# Minibinder mutations against a Verrucomicrobium heavy-metal-associated domain-containing protein

Target sequence (possibly one domain of the protein): MKRFAQSLSLLLAAASLPLLGADPVAKGTEYTATVSGIVCASCKAHVTEALKKLPGVTAVEVTKGAEANTQKVTFAASTDTLTKQDAVNALGESASQYQILSLDKTAK

Starting minibinder: SAEGELERFARERVRANAGAEEGPEDEELLEEFARVAVREVRREPSAVAMVMRKILSMTAREQREASRLILRRLRQ

All structures and binding outcomes described here were computed by a prediction model, not measured.

Candidate 1. L29F/V36Y changed the binder's second helix, where Leu29 lay against target Val39 and Cys40, and Val36 against target Asn69. The pair was expected to enhance affinity and became the current lead. Tyr36 kept the Asn69 contact, while Phe29 reached target Ile38, Val39, Lys44, Val62, Thr63 and Gln71. The ring probably covered this partly hydrophobic patch better, although neither mutation was tested alone.

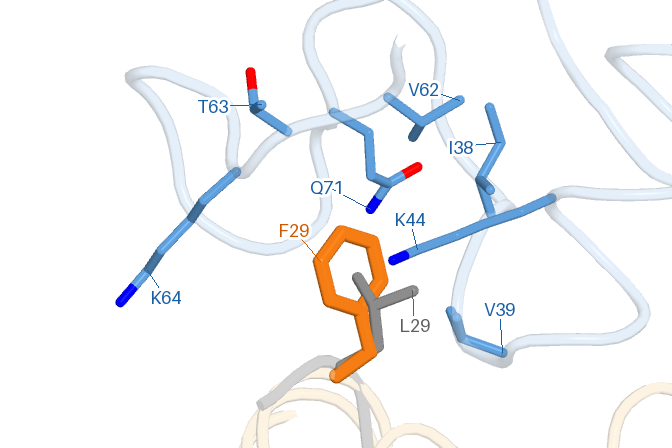
L29F near target Ile38, Val39, Lys44 and Val62, with the old side chain gray, the new one orange and target residues blue. Dashes in these pictures mark polar contacts in a single prediction; the description keeps to bonds found in a majority of the models.

Candidate 2. F33Y/M58L altered helical Phe33, which touched target Val39, and loop residue Met58, which touched target Cys40. A large reduction in affinity was expected. Both replacements kept those partners, but binder Phe29 lost target Lys44. The added hydroxyl or branched leucine may have fitted less comfortably.

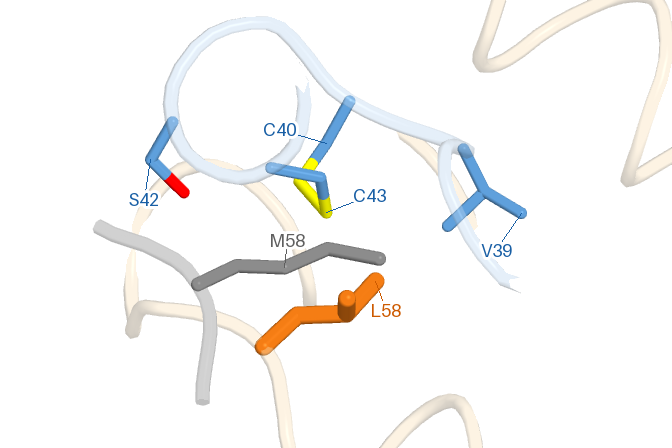
M58L beside target Val39, Cys40, Ser42 and Cys43.

Candidate 3. P24Q/M58Y replaced two loop residues, Pro24 against target Ala41 and Met58 against target Cys40. The mutations were expected to reduce affinity sharply, and the binder could not be placed reliably. Tyrosine may have been too rigid for a space that suited flexible methionine.

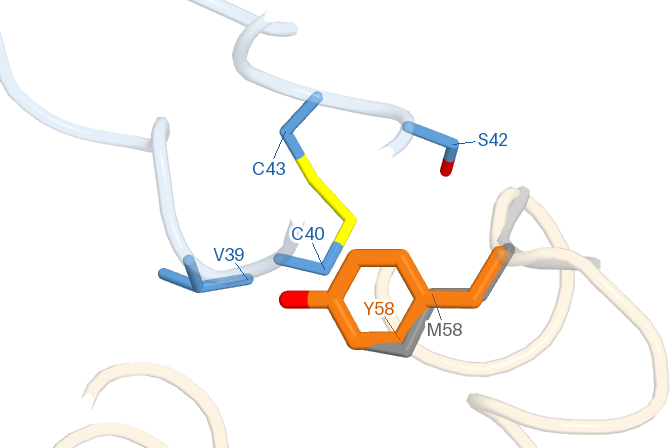
M58Y laid onto the earlier design's pose, near target Val39, Cys40 and Cys43.

Candidate 4. E25D/E32L changed loop residue Glu25, which grazed target Ala41, and Glu32 in the second helix, which grazed target Lys64. Affinity was expected to fall steeply, with no dependable binding geometry. Removing a negative charge near the lysine was one possible cause.

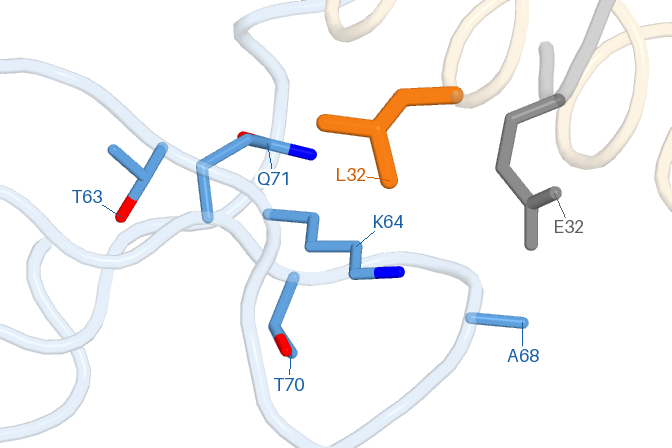
E32L near target Thr63, Lys64 and Gln71.

Candidate 5. P24I/E62R replaced Pro24, next to target Ala41, and Glu62 in the fourth helix. Glu62 lay against target Cys40 and Ser42, hydrogen bonding to the backbone of Ala41 and Ser42 and to the serine side chain. The pair was expected to reduce affinity greatly and left the complex uncertain. Arginine probably could not replace a carboxylate accepting hydrogen bonds at the start of a target helix.

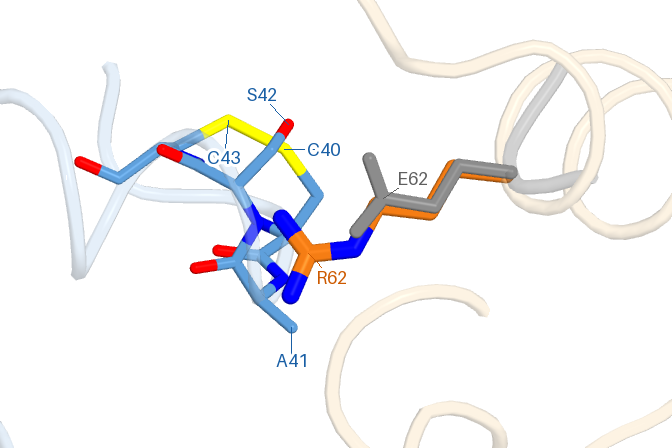
E62R laid onto the earlier design's pose, beside target Cys40, Ala41 and Ser42.

Candidate 6. P24D/E25A changed neighboring loop residues, one resting on target Ala41 and the other only brushing it. Much lower affinity was expected, and no trustworthy placement emerged. Aspartate may have suited the alanine's nonpolar surface poorly.

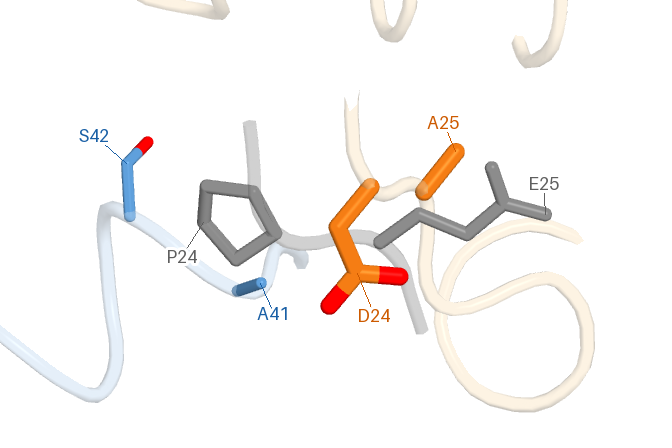
P24D and E25A near target Ala41 and Ser42.

Candidate 7. P24A/D26Q altered two loop residues touching target Ala41, of which Asp26 also formed a salt bridge with target Lys44. This was expected to reduce affinity substantially, with the binder's position unresolved. Neutral glutamine could not preserve the charge pair, which may have contributed.

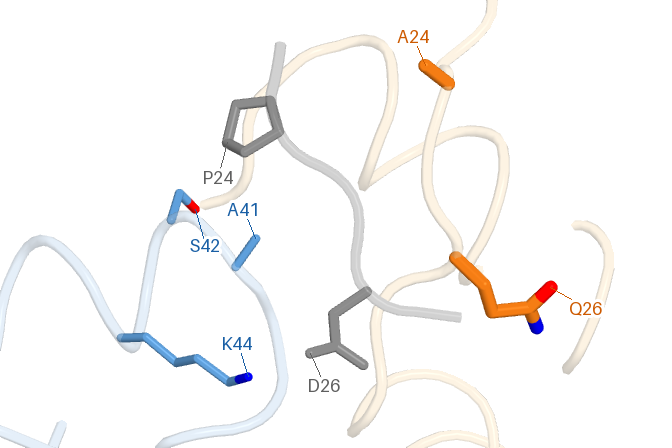
D26Q and P24A laid onto the earlier design's pose, near target Ala41 and Lys44.

Candidate 8. E25D/F29V shortened Glu25, marginally touching target Ala41, and replaced Phe29, which spanned the target patch around Val39 and Val62. A severe loss of affinity was expected, and the docking was unreliable. Valine was probably too short to cover the patch.

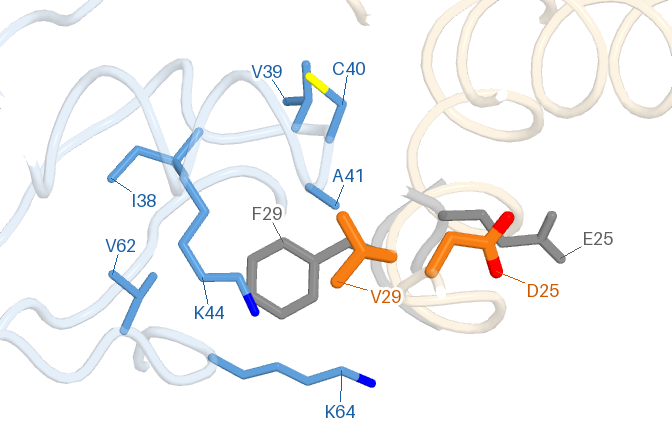
F29V and E25D near target Val39, Ala41, Lys44 and Val62.

Candidate 9. F29V/Y36D removed two rings from the second helix, Phe29 on that patch and Tyr36 against target Asn69. The mutations were expected to reduce affinity heavily, again without a credible arrangement. Both likely offered less packing surface, and both tend to weaken helices.

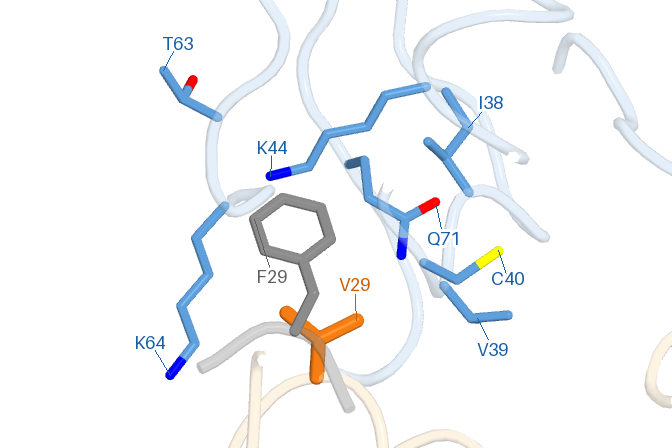
F29V near target Ile38, Val39, Lys44 and Thr63.

Candidate 10. R39L/E62K changed binder Arg39, which skimmed target Ala68 from the second helix, and Glu62, hydrogen bonded to target Ala41 and Ser42. Affinity was expected to drop markedly, and the interface could not be modelled with confidence. Like arginine, lysine presumably could not accept those hydrogen bonds.

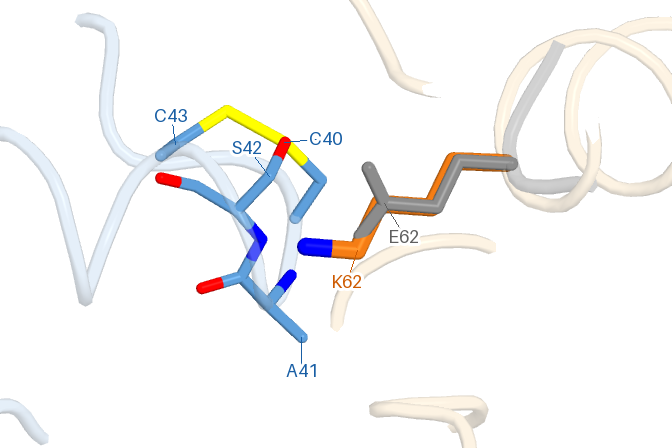
E62K laid onto the earlier design's pose, beside target Cys40, Ala41 and Ser42.

Candidate 11. P24V/E25D revisited Pro24, against target Ala41, and Glu25, at its fringe. Affinity was expected to stay about the same, and the current lead was retained. Val24 made no consistent contact, Asp25 still grazed Ala41, and binder Phe29 lost target Ile38. Proline thus appeared dispensable, and the tolerance of Asp25 suggested that E32L and F29V drove the losses in candidates 4 and 8.

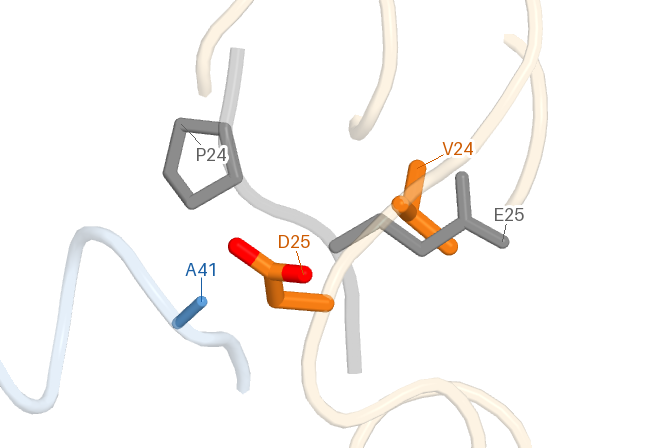
P24V and E25D near target Ala41, with the old binder laid onto the new pose.

Candidate 12. E25V/M52I replaced Glu25, in faint contact with target Ala41, and Met52 in the third helix, which had no stable target partner. The pair was expected to enhance affinity greatly and became the current lead, retaining Phe29 and Tyr36. Neither new residue touched the target consistently, so their contacts did not explain the gain. An effect on the binder's own conformation was possible.

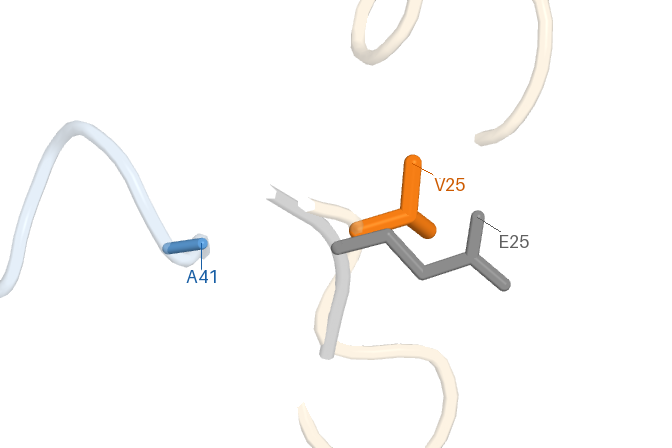
E25V near target Ala41.

Candidate 13. L30R/T59E changed Leu30, which met target Cys40 from the second helix, and loop residue Thr59, which brushed target Ser42. Far weaker affinity was expected, with no reliable model of the complex. New charges may have been costly beside the largely nonpolar surroundings of Cys40.

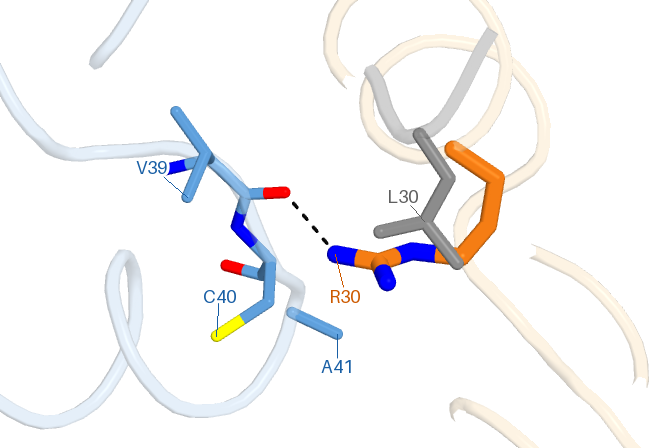
L30R near target Val39, Cys40 and Ala41.

Candidate 14. F29Y/E32Q altered Phe29, against target Ile38, Val39, Lys44, Val62 and Thr63, and Glu32, which in the current lead formed a salt bridge with target Lys64. Although conservative, the mutations were expected to reduce affinity sharply and left the binding mode in doubt. A buried hydroxyl, the lost charge pair or both may have been responsible.

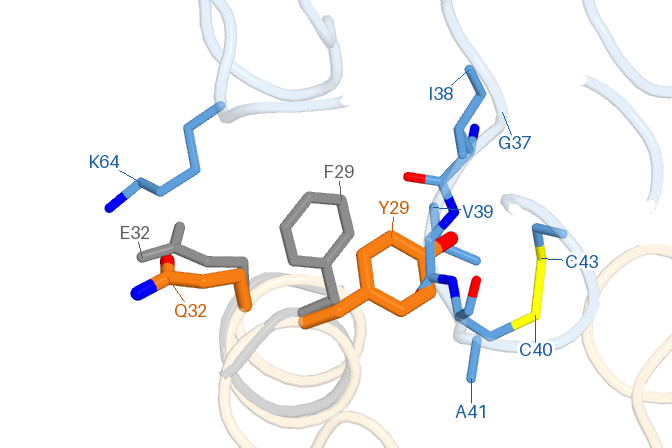
F29Y and E32Q laid onto the earlier design's pose, near target Ile38, Val39 and Lys64.

Candidate 15. E28D/E62R shortened Glu28, which grazed target Lys64 from the second helix, and replaced Glu62, the hydrogen-bond partner of target Ala41 and Ser42. A major reduction in affinity was expected, with no convincing placement. Positive charge at binder position 62 had now accompanied a loss with each different partner mutation, which made it the likelier cause.

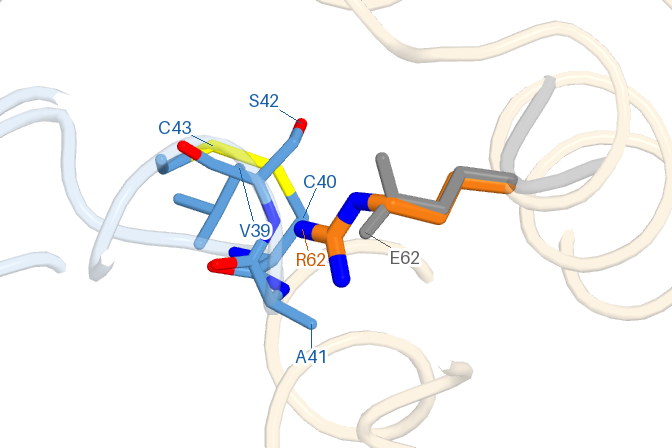
E62R laid onto the earlier design's pose, near target Cys40, Ala41 and Ser42.

Candidate 16. F29L/Y36V restored the starting residues in place of Phe29, on the target's Val39 and Val62 patch, and Tyr36, against target Asn69. The reversal was expected to reduce affinity, though less than the other losses. Val36 still touched Asn69, but Leu29 reached only target Val39 and Cys40, again suggesting that the ring's wider coverage mattered.

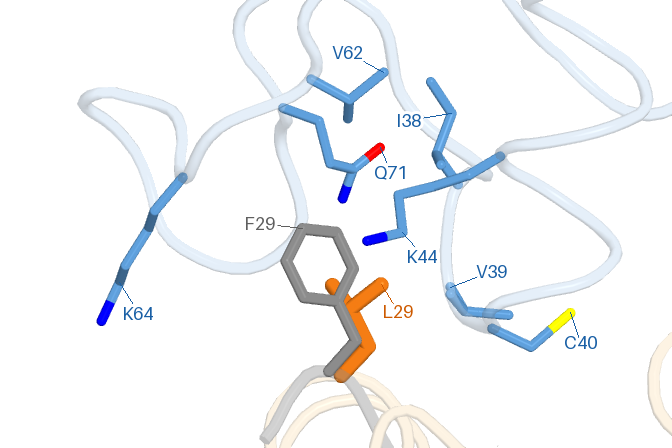
F29L near target Val39, Cys40, Lys44 and Val62.

The best design overall was candidate 12, carrying E25V/L29F/V36Y/M52I. It had a confidently modelled interface and was expected to have much higher affinity than the starting binder.

Final sequence: SAEGELERFARERVRANAGAEEGPVDEEFLEEFARYAVREVRREPSAVAMVIRKILSMTAREQREASRLILRRLRQ

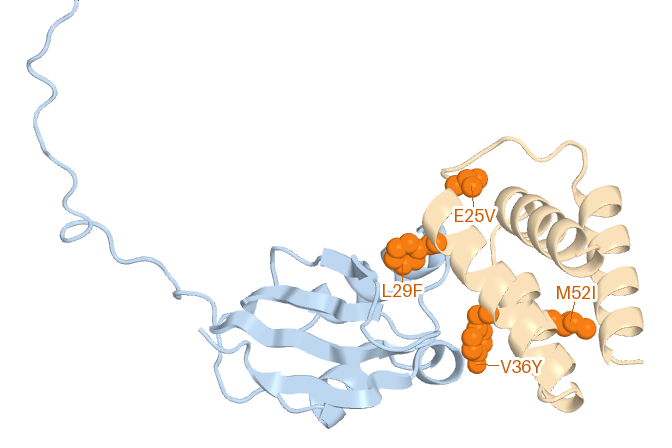
The final complex, with the target pale blue, the binder pale orange and side chains that differ from the start as orange spheres.

The predictions favored nonpolar cover for target Val39 and Cys40, supplied by binder Phe29, Leu30, Phe33 and Met58, with Phe29 extending to target Val62 and Thr63. They also favored acidic binder residues at three sites: Glu62 at target Ala41 and Ser42, Asp26 at target Lys44, and Glu32 at target Lys64. Binder Tyr36 lay against target Asn69, while binder Lys54, never varied, hydrogen bonded to the backbone of target Gly37 and Gln97. Val25 and Ile52 were favored together despite lacking steady contacts.

Because mutations came in pairs, individual preferences remained inferences. The predictions argued against smaller or hydroxylated side chains at binder position 29, positive charge at 62, neutralizing 26 or 32, and adding charge or replacing Met58 beside target Cys40.